Scientist: The target is a PaaI family thioesterase from the Terrabacteria group: MISRGHYSPVFVTIGSTIHGGAIASLIDTAATVAAWSDNTVPENMRGTTVGLTVTYLAPAEGEDLRATARVLRRGRSLVYLDVEVQSVSGTSVARGLVTYKLG

The starting binder is a nanobody: EVQLVESGGGLVQPGGSLRLSCAASGYISSILMMGWYRQAPGKGREFVAAILSSGSTVYADSVKGRFTISRDNSKNTVYLQMNSLRAEDTAVYYCAAILWGPEHYAYWGQGTQVTVSS

With each chain numbered sequentially, rather than by an antibody scheme, where do they meet?

Colleague: The site spans a target helix carrying Thr32, Val33 and Trp36, the following loop through Met45, and strand residues including Val12, Arg46, Gly47 and Tyr100. The binder's CDR1 and CDR2 meet the helix, its framework covers the loop, and CDR3 reaches Trp36 while hydrogen bonding to the backbone of Met45 and Gly47. All the structures and binding outcomes here are predicted rather than measured.

Scientist: What does Leu52→Val do in the binder's CDR2?

Colleague: It is predicted to boost binding. Leucine rests against target Val12 and Val33, whereas valine keeps only Val33. A compact hydrophobic side chain may fit more comfortably, though the contacts alone don't explain the gain. This becomes the parent sequence, on which the next trial builds.

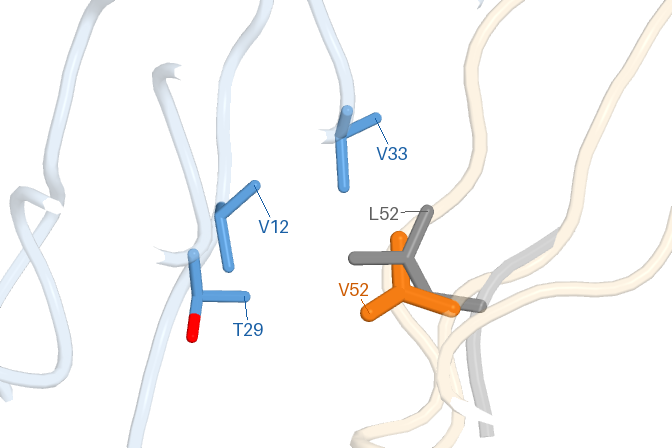
Leu52→Val is shown near target Val12, Thr29 and Val33, with the old side chain gray, the new one orange and target residues blue. Here and below, any dashes link polar atoms that lie close in one sampled model; only those that persist from model to model count as bonds in the text.

Scientist: What about Trp100→Arg, His104→Asn and Tyr105→Ile together in CDR3?

Colleague: That is a better predicted binder, and all three enter the parent sequence. Binder Trp100 only grazes the target, and arginine finds no lasting partner. Asn104 gives up histidine's packing but preserves its hydrogen bonds to target Tyr100 and the Gly47 backbone. Ile105 keeps tyrosine's contact with target Arg46 but leaves Met45, which binder Ala106 now touches. Smaller side chains may help CDR3 settle against the strand, but no single substitution can take the credit.

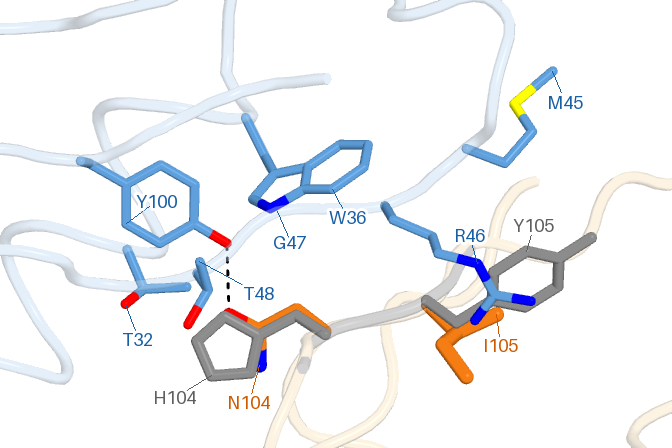
His104→Asn and Tyr105→Ile appear with target residues including Met45, Arg46, Gly47 and Tyr100.

Scientist: How does Ile98→Met fare, also in CDR3?

Colleague: Predicted affinity is lower, so Ile98 stays. Methionine retains the contact with target Trp36 and adds Thr32, but binder Leu32 loses Thr32 and binder Met33 loses Trp36. The longer chain may intrude on its neighbours' packing.

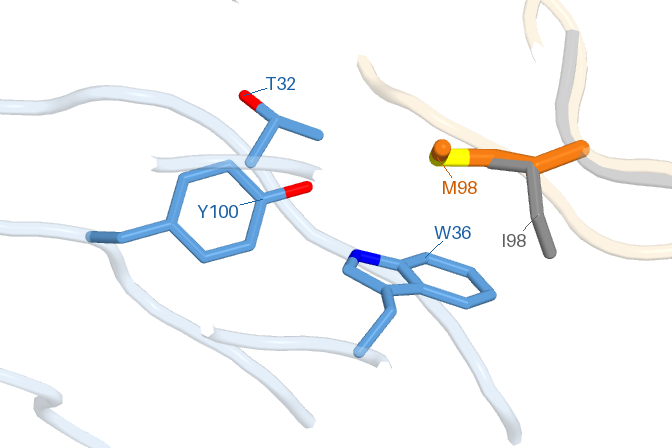
Ile98→Met is shown beside target Thr32, Trp36 and Tyr100.

Scientist: And a trial combining Ile98→Lys, Asn104→Ser and Ile105→Thr?

Colleague: It is predicted to be very damaging and is not carried forward. Lys98 lies against target Thr32 as well as Trp36, Ser104 loses the hydrogen bonds to Gly47 and Tyr100, and Thr105 leaves Arg46. Binder Glu103 also loses its salt bridge to target Arg46, binder Phe47 its backbone hydrogen bond to Asn39, and binder Ala106 its contact with Met45. This trial alone cannot divide the blame.

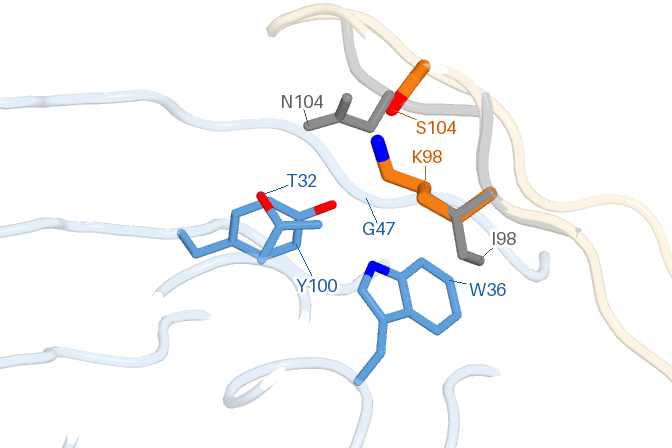
Asn104→Ser and Ile98→Lys appear with target Thr32, Trp36, Gly47 and Tyr100.

Scientist: What happens with Pro102→Tyr in CDR3?

Colleague: It is predicted to be tolerated, with no clear gain, so the parent sequence stands. Either residue hydrogen bonds to target Thr48 through its backbone, which may be why the side chain matters little.

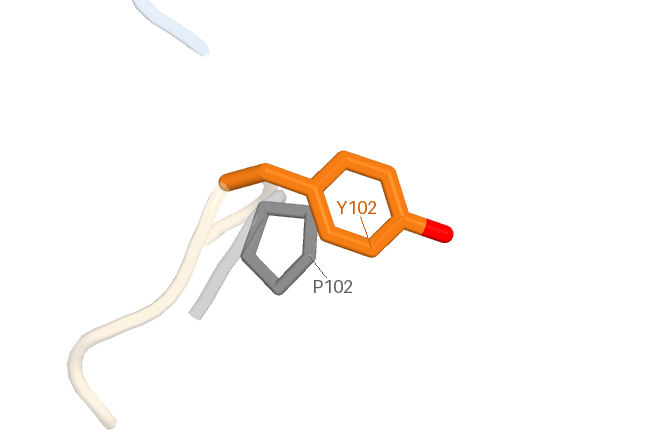
Pro102→Tyr is shown with no target residue close enough to draw.

Scientist: And Ile105→Asn?

Colleague: Predicted affinity is about the same, and Ile105 remains. Isoleucine leans on target Arg46, while asparagine only brushes Met45 and Arg46. That packing therefore seems to contribute little.

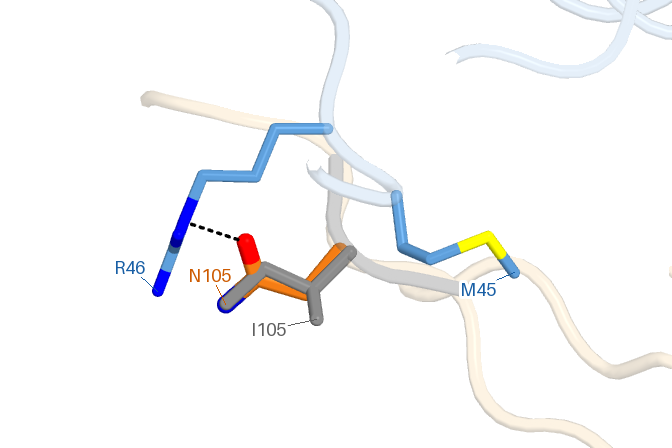
Ile105→Asn appears beside target Met45 and Arg46.

Scientist: What does Pro102→Thr give?

Colleague: The substitution is predicted to be harmless, though it isn't adopted. The backbone hydrogen bond to target Thr48 persists, suggesting that the loop can present it without proline's rigid ring.

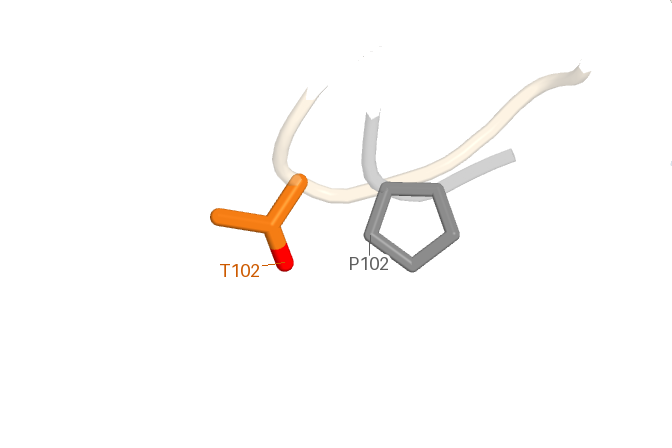
Pro102→Thr is shown without any target residue in drawing range.

Scientist: How about Asn104→Tyr?

Colleague: That makes a far poorer predicted binder, so asparagine stays. Tyrosine keeps the backbone pairing with target Gly47 and reaches Thr32, but the hydrogen bond to target Tyr100 disappears, and binder Met33 comes off Trp36. The large ring probably cannot place a polar group where asparagine does.

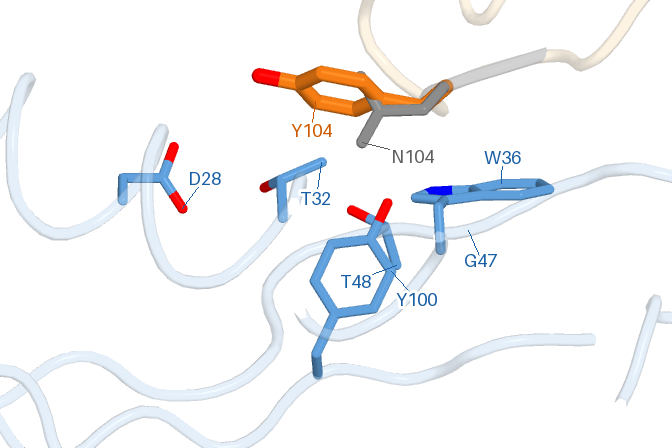
Asn104→Tyr appears among target residues including Thr32, Trp36, Gly47 and Tyr100.

Scientist: In CDR1, what is the effect of Leu32→Asn?

Colleague: It is predicted to diminish binding sharply, and Leu32 is retained. Leucine sits against target Thr32, whereas asparagine scarcely reaches Thr29 or Thr32. A new hydrogen bond from binder Ser56 to the target's Thr13 backbone doesn't compensate. A polar amide may pay for shedding water beside this helix without finding a partner.

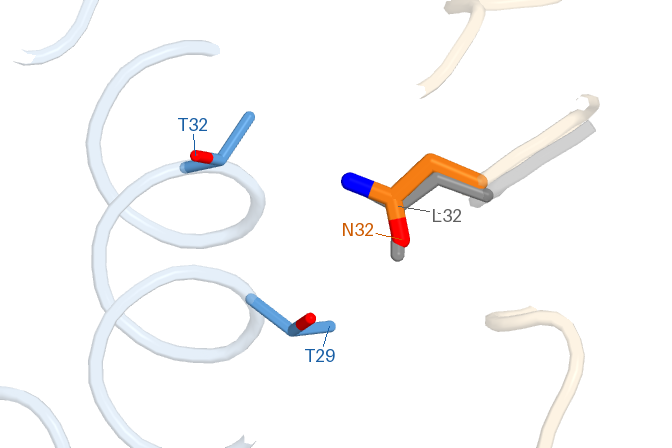
Leu32→Asn is shown next to target Thr29 and Thr32.

Scientist: What comes of Asn104→Thr?

Colleague: It is predicted to be harmful, though less so than tyrosine, and the parent sequence is unchanged. Threonine preserves the hydrogen bonds to target Gly47 and Tyr100 and adds packing against Trp36 and Gly47, while binder Met33 loses Trp36. Its branch close to the backbone may crowd that spot, so keeping the hydrogen bonds appears insufficient.

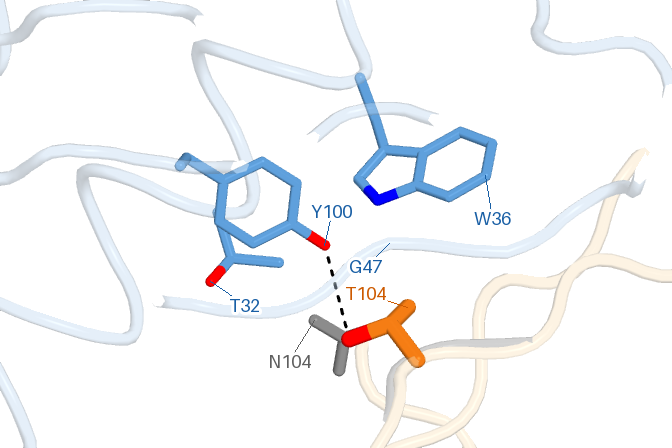
Asn104→Thr is drawn with target Thr32, Trp36, Gly47 and Tyr100.

Scientist: And Asn104→Phe?

Colleague: Predicted affinity is much lower, so Asn104 stays again. Phenylalanine touches target Thr32 and Gly47 and keeps the backbone pairing, but its ring has no polar group for target Tyr100. Binder Met33 loses Trp36, and binder Pro102 loses its bond to Thr48. As with tyrosine, added bulk seems a poor exchange for a well-placed hydrogen bond.

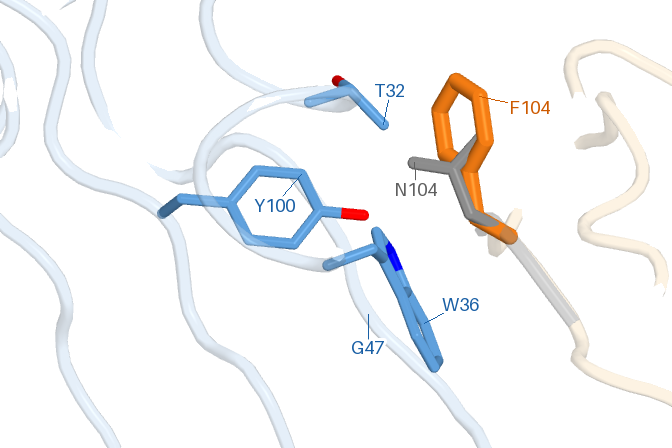
Asn104→Phe is shown near target Thr32, Trp36, Gly47 and Tyr100.

Scientist: What does Ile98→Lys do by itself?

Colleague: It is predicted to be severely damaging and is set aside. Here lysine contacts target Thr32 instead of Trp36. Binder Leu32 picks up target Thr29, but binder Met33 loses Trp36, and binder Phe47 loses both Asp38 and its bond to Asn39. A charge probably suits this hydrophobic patch badly. Lysine alone could thus account for the loss in its earlier combination, although that doesn't clear the other two substitutions.

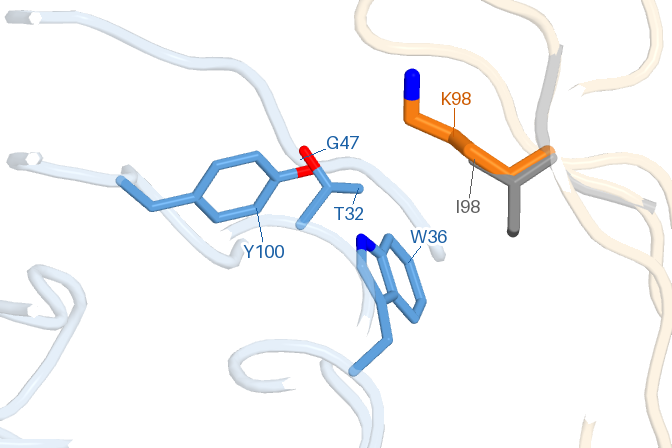
Ile98→Lys appears with target Thr32, Trp36, Gly47 and Tyr100.

Scientist: How do Leu32→Val, Glu103→Met and Ala106→Gly fare together?

Colleague: The set is predicted to be tolerated, about level with the parent sequence, which stays. Val32 loses target Thr32 and just skims Thr29. Met103 still lies along target Arg46 but cannot form the salt bridge. Gly106 keeps the backbone bond to target Met45 while losing alanine's packing against Trp36 and Met45. The contacts don't explain why these losses cost so little; they may be dispensable, or the effects may offset one another.

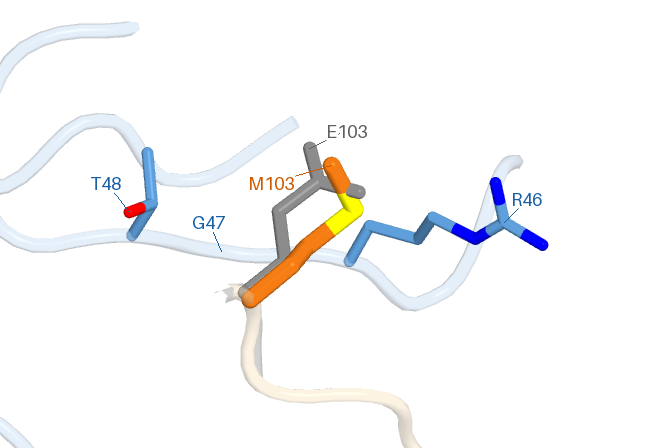
Glu103→Met is shown beside target Arg46, Gly47 and Thr48.

Scientist: What about Leu32→Trp?

Colleague: The result is a much poorer predicted binder and is dropped. Tryptophan keeps target Thr32 and adds Thr29, and binder Val58 gains target Val33. However, binder Met33 loses Trp36, and binder Phe47 loses its hold on Asp38 and Asn39. The bulky ring may shift the nanobody enough to loosen its framework from the target loop.

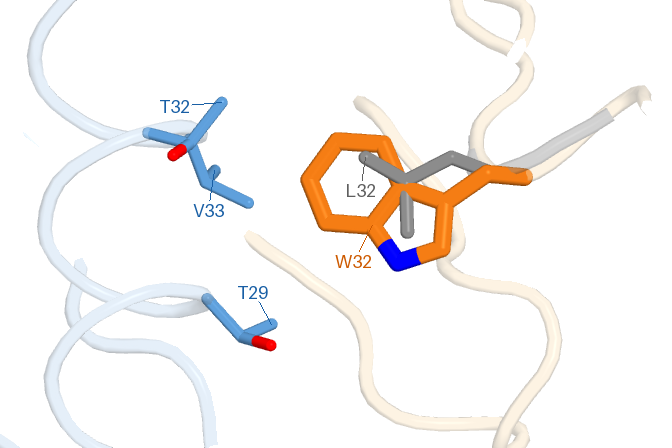
Leu32→Trp appears with target Thr29, Thr32 and Val33.

Scientist: And Pro102→Leu?

Colleague: Predicted affinity hardly moves, and proline stays. Leucine makes the same backbone hydrogen bond to target Thr48. Aromatic, polar and aliphatic replacements all behave alike, consistent with a position that works through its main chain.

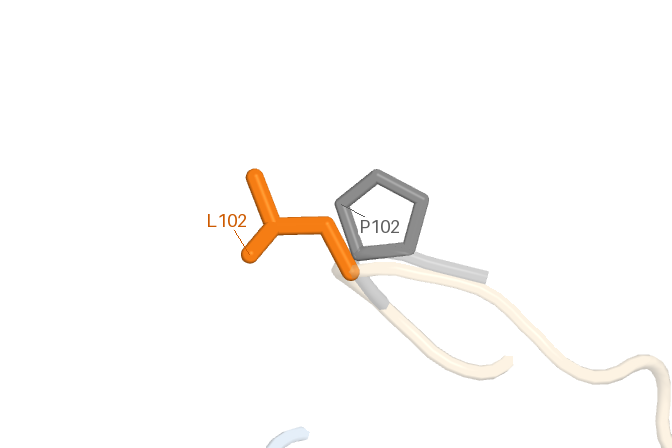
Pro102→Leu is shown with no target residue near enough to include.

Scientist: What happens with Ile98→Leu?

Colleague: It is predicted to be advantageous, and Leu98 joins the parent sequence. Both isomers rest against target Trp36, so the contacts don't reveal the reason. Moving the branch outward may improve the fit to the indole ring without methionine's length or lysine's charge.

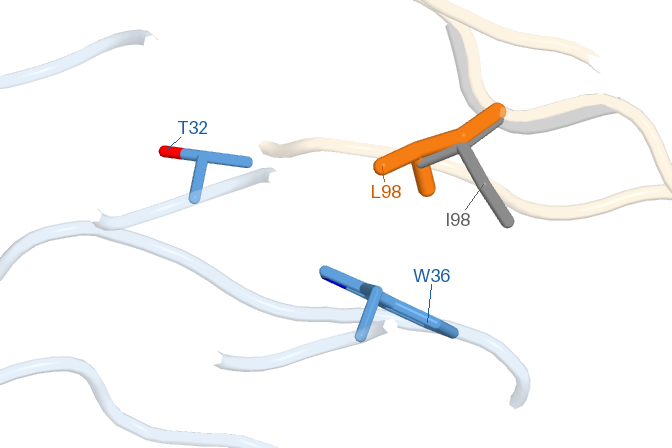
Ile98→Leu is drawn beside target Thr32 and Trp36.

Scientist: How does Val52→Met fare?

Colleague: It is predicted to diminish binding, so valine stays. Methionine still touches target Val33, but binder Leu32 loses target Thr32, and binder Ser56 loses a hydrogen bond that the parent sequence makes to the target's Phe11 backbone. Since leucine also trails valine, this position seems to prefer a short side chain.

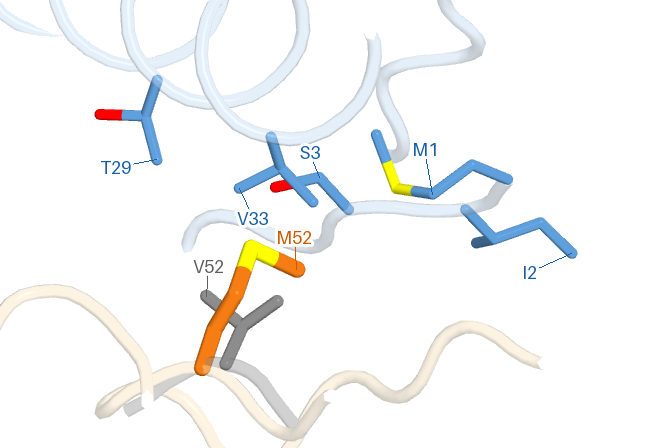
Val52→Met appears with target residues including Thr29 and Val33.

Scientist: Which design comes out best overall?

Colleague: The one carrying Leu52→Val, Ile98→Leu, Trp100→Arg, His104→Asn and Tyr105→Ile. It is a far better predicted binder than the start, with a confidently modelled interface: EVQLVESGGGLVQPGGSLRLSCAASGYISSILMMGWYRQAPGKGREFVAAIVSSGSTVYADSVKGRFTISRDNSKNTVYLQMNSLRAEDTAVYYCAALLRGPENIAYWGQGTQVTVSS

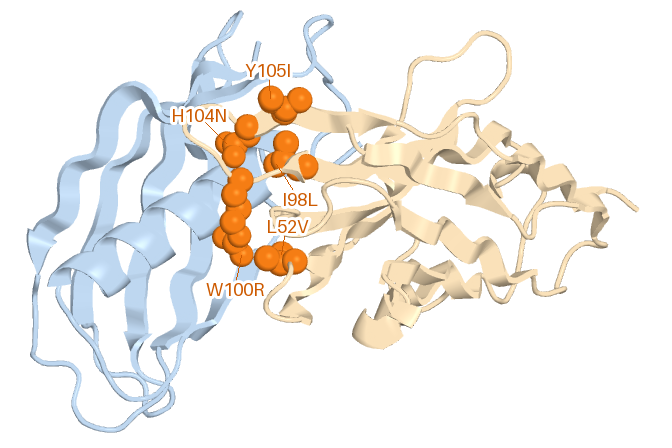
The whole final complex is shown with the target pale blue, the binder pale orange and the side chains that differ from the start as orange spheres.

Scientist: So what does this target want from a binder?

Colleague: The predictions favor moderately sized hydrophobic side chains against its helix: binder Leu98 and Met33 on target Trp36, binder Val52 on target Val33, and binder Leu32 on target Thr32. Along the strand, they favor a compact polar Asn104 in the binder, bonding to target Tyr100 and Gly47, flanked by backbone hydrogen bonds from binder positions 102 and 106. Binder Tyr37, Glu46, Phe47 and Trp108 cover the target loop, though no trial tests them.

The binder's side chain at 102 looks freely variable, and 105 accepts asparagine, while Val32, Met103 and Gly106 are shown to be tolerated only as a set. The predictions argue against lysine or methionine at 98, longer chains at 52, asparagine or tryptophan at 32, and threonine or especially phenylalanine and tyrosine at 104. They favor preserving the packing around target Trp36 over adding contacts that disturb it.